Fitting a helical minibinder to an 8-oxo-dGTP diphosphatase

An exposed strand poses an awkward chemical problem. Its nonpolar patches invite greasy side chains, but its polar groups need new hydrogen bond partners if they are to give up water. The site here, on an 8-oxo-dGTP diphosphatase from Chloroflexota, presents such a mixture, flanked by helices. Every structure and every effect on binding described here is a computational prediction, with nothing measured.

The target sequence: MTQNSTTQIRRVVSAILMNEQGTVLLQQRDNADLKPDLPYPGYWTFFGGAVEPGEEPGDAIRRELLEELEIEAVLKFWQSYQCPARTIPGEVVTINYVYIGRLDRDLATMTLHEGQKMDYFSQSASTALELAFMQSPVLANFFEQRRILFNEADDE

The starting binder, 67 residues long: MSILEMFEEEYKKIQEKYEKTGDLKGYAESYNKLFFYYMRKYPEKAEELDEEFLELFIEYMEEVLRR

Predicted structure:
Amino acid sequence: MTQNSTTQIRRVVSAILMNEQGTVLLQQRDNADLKPDLPYPGYWTFFGGAVEPGEEPGDAIRRELLEELEIEAVLKFWQSYQCPARTIPGEVVTINYVYIGRLDRDLATMTLHEGQKMDYFSQSASTALELAFMQSPVLANFFEQRRILFNEADDE
Amino acid sequence: MSILEMFEEEYKKIQEKYEKTGDLKGYAESYNKLFFYYMRKYPEKAEELDEEFLELFIEYMEEVLRR
């Protein structure tokens, strides 16, 4: 049996979904009452999940949004980021492919299938949150660049 | 100096700090900040640099794990 490298690459996808009021949809992870090993219990995070074998990241994020929220959205790839972590027995490099899109749905019209709750957050409100998986600077960069990312000419 | 060489010089400073402190979260925060800087500054090379920066990261983490 050949031993592989102890470092593994894990591919995940996430979505930053913004409504017309300029607030973004986040979900809150379950608390760790019954699972003390759950990373980031109770933290807020982007919607998303793991890329399955043979799946393209764009297809993965569409699938995750259908599974988690029963929604469809037009998504654009923005950029990736890396989150190194030590695991037992080895290390994981999580590469998160971040997509952006617009979503103008009231919370009451959506069903949350994972996590304890969801809500829309303004830029200022989001600074008070603890985001999982090193997502705080990613979200901050999104708010700084959102006009360019959506290719808008609102100032003219 | 090439864009990759400039990144490597900054990355070595981040590695040295991690080796002195053992602060994995601080290391990851510094790495991602450096990464975001280069992706914004050199957008025409983003795909190429993304792959190269990831390779440098993996090589370092494999070395750290052998300790």

The binder docks mainly through its second and third helices. Its N32 hydrogen bonds to the backbone of target Q82, and its D50 to target S80. Around them, binder A28, F36, L54 and F57 supply nonpolar packing. Each variant is compared with the parent, meaning the best design so far.

Variant F36Y+V64Q behaves as a compromised binder in the prediction. In the parent, F36 on the second helix rests against target Q79, Y81 and V138, while V64 on the third only grazes target R86. Both changes add polarity, and a hydroxyl may be costly where F36 sits, but the variant has no reliable pose to confirm this. The starting design stays the parent.

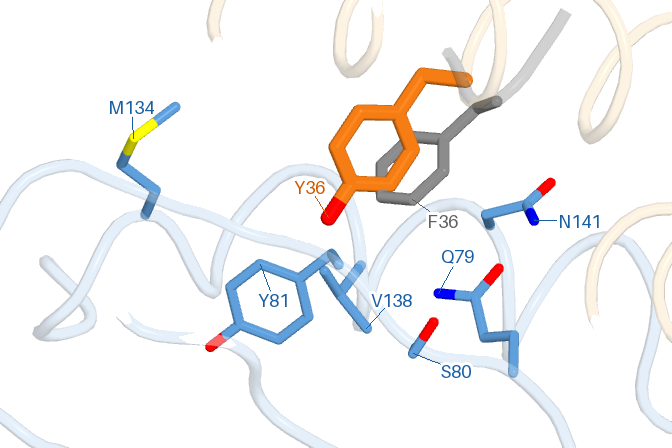
Binder F36Y near target Q79, Y81 and V138, with the old side chain gray, the new one orange and target residues blue. These views use one predicted model apiece and draw its polar contacts as dashes; a bond that most other predictions lack is treated as absent in the text.

Looking at A28Y, the predicted verdict is neutral. The alanine, on the second helix, touches target P84 and M134, and tyrosine extends that reach to Q82, C83 and V93. The wider contact brings no clear benefit, so alanine stays.

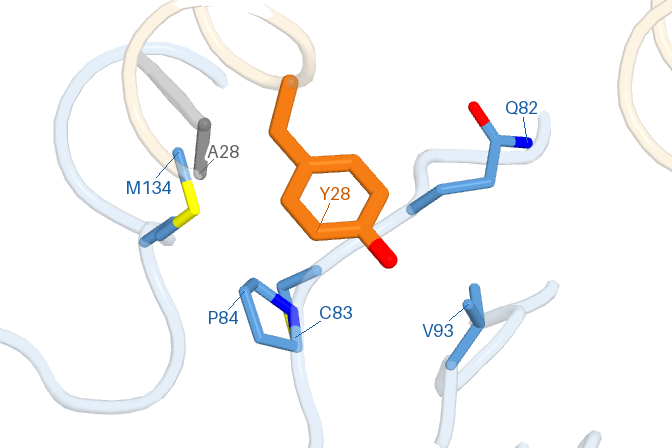
Binder A28Y with target Q82, C83, P84, V93 and M134.

Once Y37K+R40N is introduced, the design is predicted to bind far more tightly. Both positions lie on the second helix, and 37 has no lasting target contact with either residue. R40 leans on target Q145, and asparagine keeps that contact while adding a hydrogen bond to target N141, which binder F36 now touches too. A short amide plausibly suits this neutral, polar patch, though the two changes share the credit. This becomes the parent.

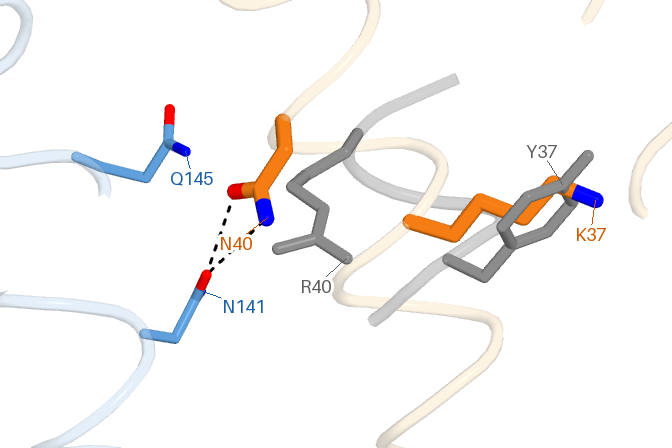
Binder R40N and Y37K, with target N141 and Q145.

A28V on the binder: predicted binding goes up. Valine keeps alanine's contacts with target P84 and M134 and adds Q82 and C83. Elsewhere, binder D50 picks up target Q79, and binder L65 target V92. A compact branched group seems to fill this spot more usefully than tyrosine does in the earlier parent. Valine is carried forward.

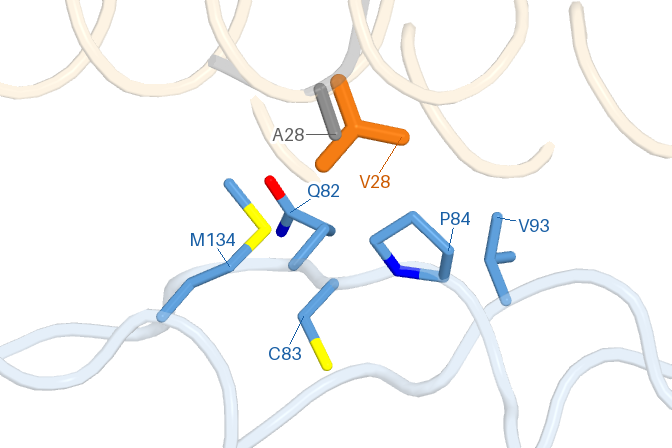
Binder A28V with target Q82, C83, P84, V93 and M134.

With A46L+E62K in place, the model has the binder falling far short of the parent. On the third helix, A46 has no steady target contact and E62 only brushes target I9. The variant has no dependable pose, and those sparse contacts do not explain why. Neither change is kept.

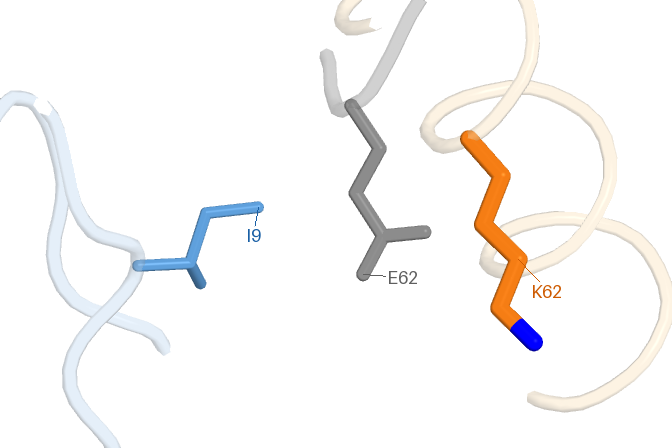
Binder E62K near target I9, with the variant laid onto the parent's pose.

F57Y: a worse binder by prediction. Either ring on the third helix lies against target Q82 and V93, but the variant loses the contact between binder L65 and target V92. The added hydroxyl may be poorly accommodated beside nonpolar V93, nudging the helix. Phenylalanine stays.

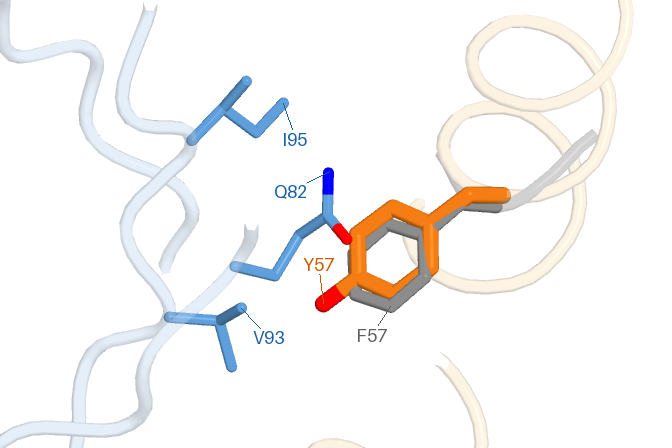
Binder F57Y with target Q82, V93 and I95.

Variant K33I+D50E is modelled as a severely compromised binder. K33, on the second helix, has no regular target partner. D50, on the third, touches target F77 and Q79 and hydrogen bonds to both the backbone and side chain of S80. With no trustworthy pose for the variant, the loss cannot be assigned to either change, and the parent stands.

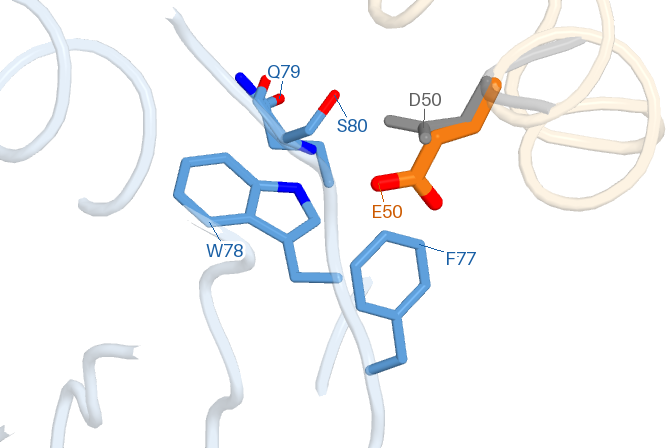
Binder D50E near target F77, W78, Q79 and S80, with the variant laid onto the parent's pose.

For D50E+L65A, the computed verdict is neutral. Glutamate keeps both hydrogen bonds to target S80 and the contact with F77, though not Q79. Trimming binder L65 gives up target V92, while binder I58 gains target I9. The longer acid can evidently serve S80, which casts suspicion on K33I in the previous variant. The parent is unchanged.

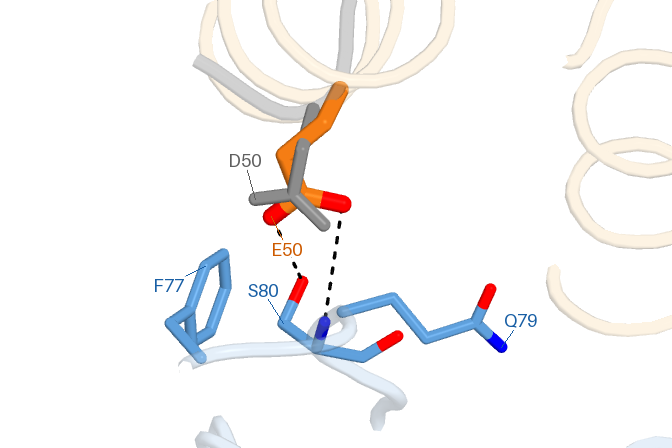
Binder D50E with target F77, Q79 and S80.

Once M39L+A46L is introduced, predicted binding becomes far weaker. M39, on the second helix, only skims target W78 and Q79, and A46 has no steady partner. No convincing pose emerges, and the pair is dropped. Both variants carrying A46L fare badly, perhaps because extra bulk disturbs the binder's own packing, but that change is never tested alone.

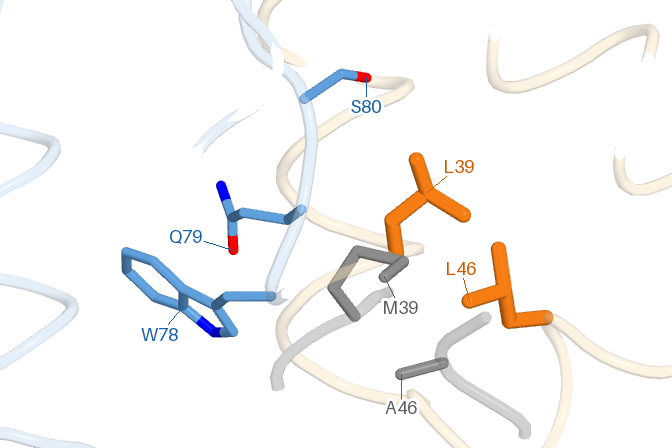
Binder M39L and A46L near target W78, Q79 and S80, with the variant laid onto the parent's pose.

F36E+F57Y on the binder: predicted binding drops steeply. The parent's F36 nestles among target Q79, Y81, P137 and V138, and its F57 against target Q82 and V93. The variant cannot be placed with confidence. F57Y is already unfavorable alone, and trading a ring for a charge on a largely nonpolar patch probably adds to the cost. Both phenylalanines stay.

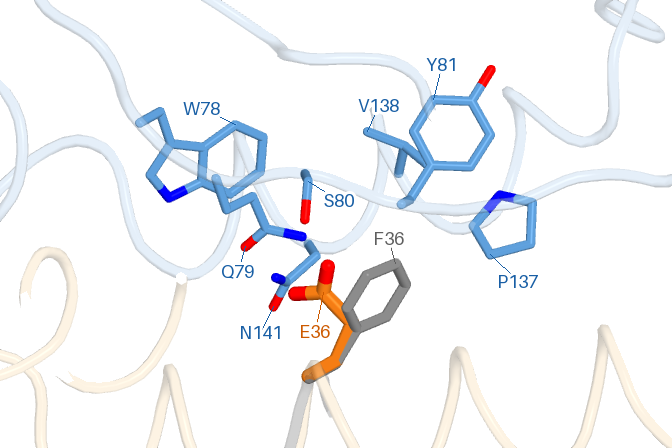
Binder F36E near target Q79, Y81, P137 and V138, with the variant laid onto the parent's pose.

With V28Y+L65H in place, the binder is predicted to underperform the parent by a wide margin. It docks differently: Y28 only grazes target M134 and P137, losing valine's hold on Q82 through P84, and H65 leaves target V92 to brush target Y43. Tyrosine at 28 is tolerated in the starting design, so its bulk alone is an incomplete explanation. The parent remains.

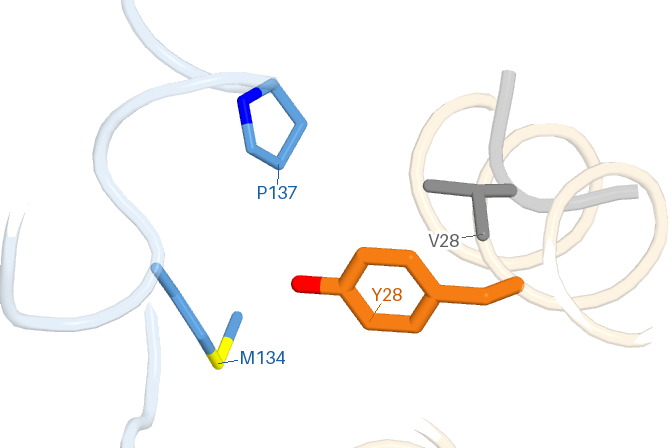
Binder V28Y near target M134 and P137, with the old binder laid onto the new pose.

Y31F+D50E: a better binder in the model. Position 31, on the second helix, meets target Q82 with or without its hydroxyl. E50 retains target F77, Q79 and both hydrogen bonds to S80, while binder F35 loses target Q79. The contacts do not explain the gain, although shedding a hydroxyl could make the ring cheaper to bury. Both changes enter the parent.

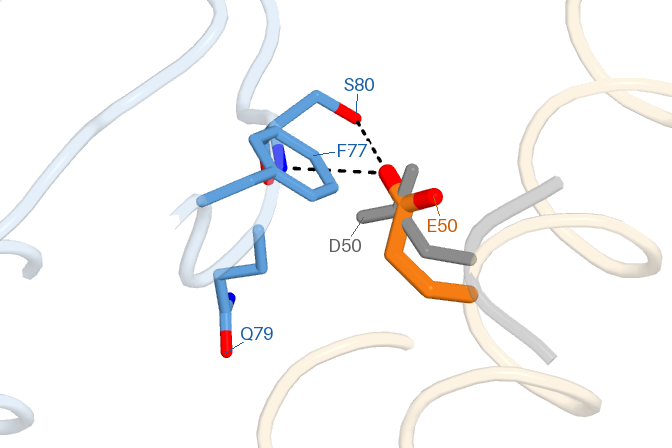
Binder D50E with target F77, Q79 and S80.

Variant K13P is predicted to be about equivalent to the parent. Neither residue at this first-helix position keeps contact with the target. Proline usually strains a helix, but no cost shows here. Lysine stays.

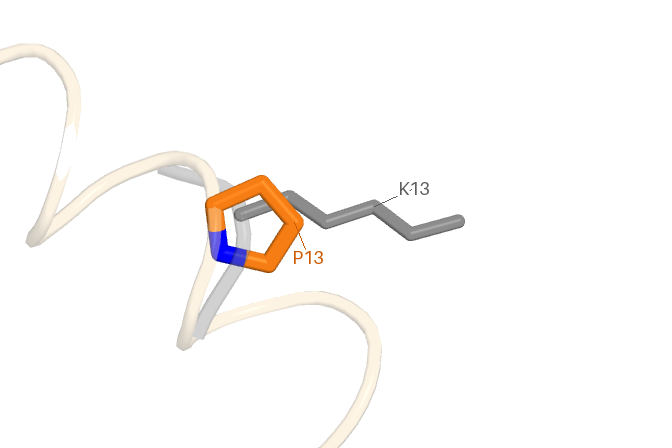
Binder K13P, with no target residue close enough to be drawn.

Looking at F35H+M39L, the predicted verdict is favorable. At 35, on the second helix, histidine only brushes target S80 and Q82, as phenylalanine does. Leucine turns methionine's glancing contact with target Q79 into real packing, and binder N32 and E50 gain packing against target Y81 and S80, respectively. The pair may seat the binder more snugly along the strand, and it becomes the parent. M39L is thus acceptable here, pointing again to A46L in the earlier pairing.

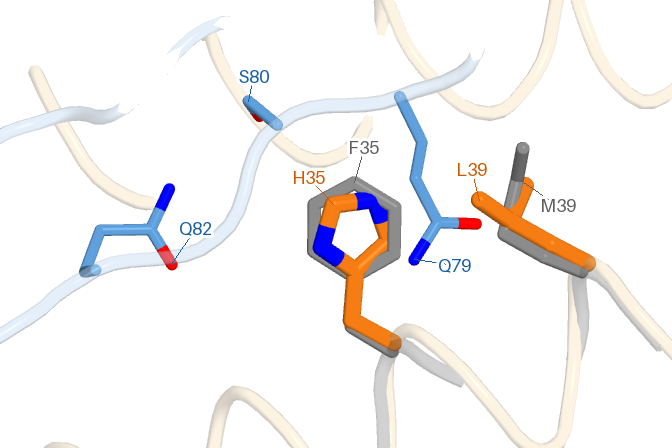
Binder F35H and M39L with target Q79, S80 and Q82.

Once E29W+N32H is introduced, the computed binding is far weaker. On the second helix, tryptophan keeps glutamate's contact with target M134 and adds P137. Histidine still touches target Y81 but lacks asparagine's hydrogen bond to the Q82 backbone. Binder L24 also loses target V93, and binder F36 loses target P137. The missing hydrogen bond is a likely cause, though tryptophan's bulk could contribute. Neither change is kept.

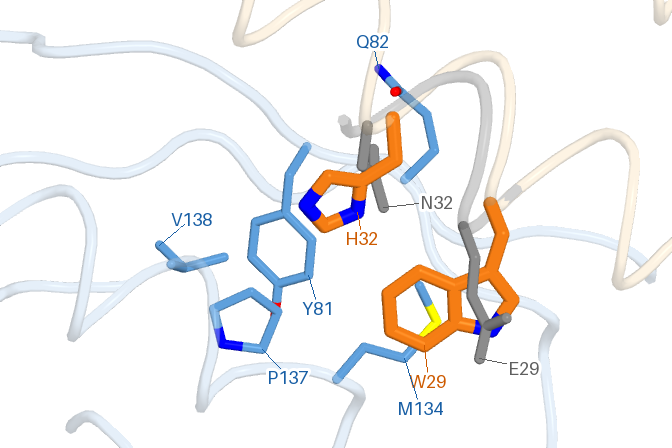
Binder N32H and E29W with target Y81, Q82, M134, P137 and V138.

E29R+E62K on the binder: predicted binding is flat. Arginine lies against target M134 just as glutamate does, and lysine settles on target S5, where glutamate only skims S5, T6 and I9. Reversing both charges makes little difference, suggesting that E62K is not the main problem in its pairing with A46L. The parent stays.

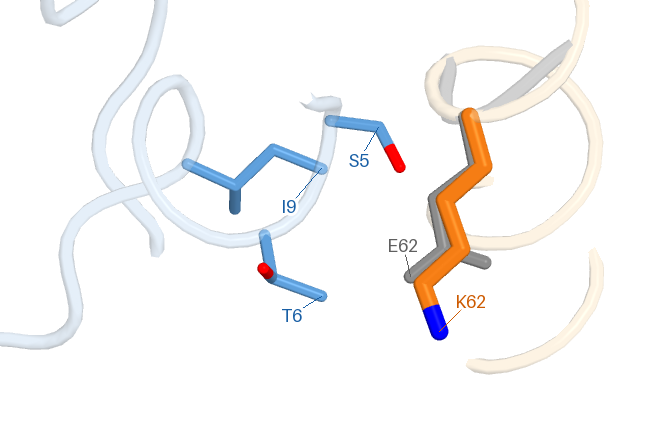
Binder E62K with target S5, T6 and I9.

The best design carries A28V, Y31F, F35H, Y37K, M39L, R40N and D50E. It is predicted to bind far better than the start, with a confidently modelled interface.

The final sequence: MSILEMFEEEYKKIQEKYEKTGDLKGYVESFNKLHFKYLNKYPEKAEELEEEFLELFIEYMEEVLRR

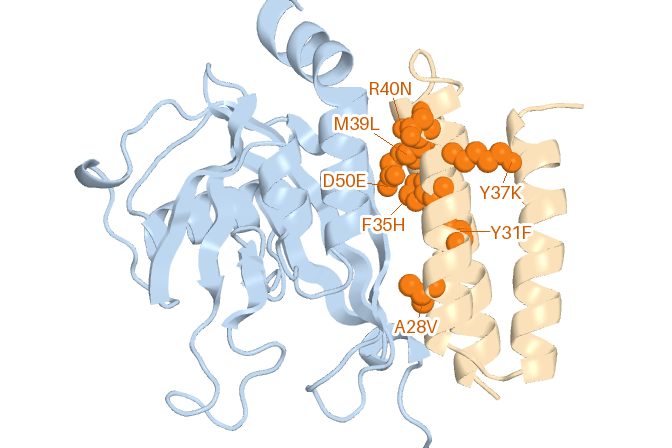
The final complex, with the target pale blue, the binder pale orange and the side chains that differ from the start as orange spheres.

For this target, the predictions favor well-placed hydrogen bonds surrounded by nonpolar packing. The polar anchors are binder N32 to the target Q82 backbone, an acid at binder 50 to target S80, and binder N40 to target N141. Packing comes from a compact valine at binder 28 against target Q82 through P84 and M134, and from phenylalanines at binder 36, against target Y81, P137 and V138, and at 57, against target Q82 and V93. Binder F31 and L39 cover target Q82 and Q79, while binder L54 and I58 meet target I95.

The predictions disfavor a hydroxyl on the ring at binder 57. On weaker evidence from paired changes, they also argue against polar replacements at 36, histidine at 32, isoleucine at 33 and leucine at 46. Binder positions 29 and 62 appear to accept either charge, and extra bulk that merely touches more of the target is no assurance of better predicted binding.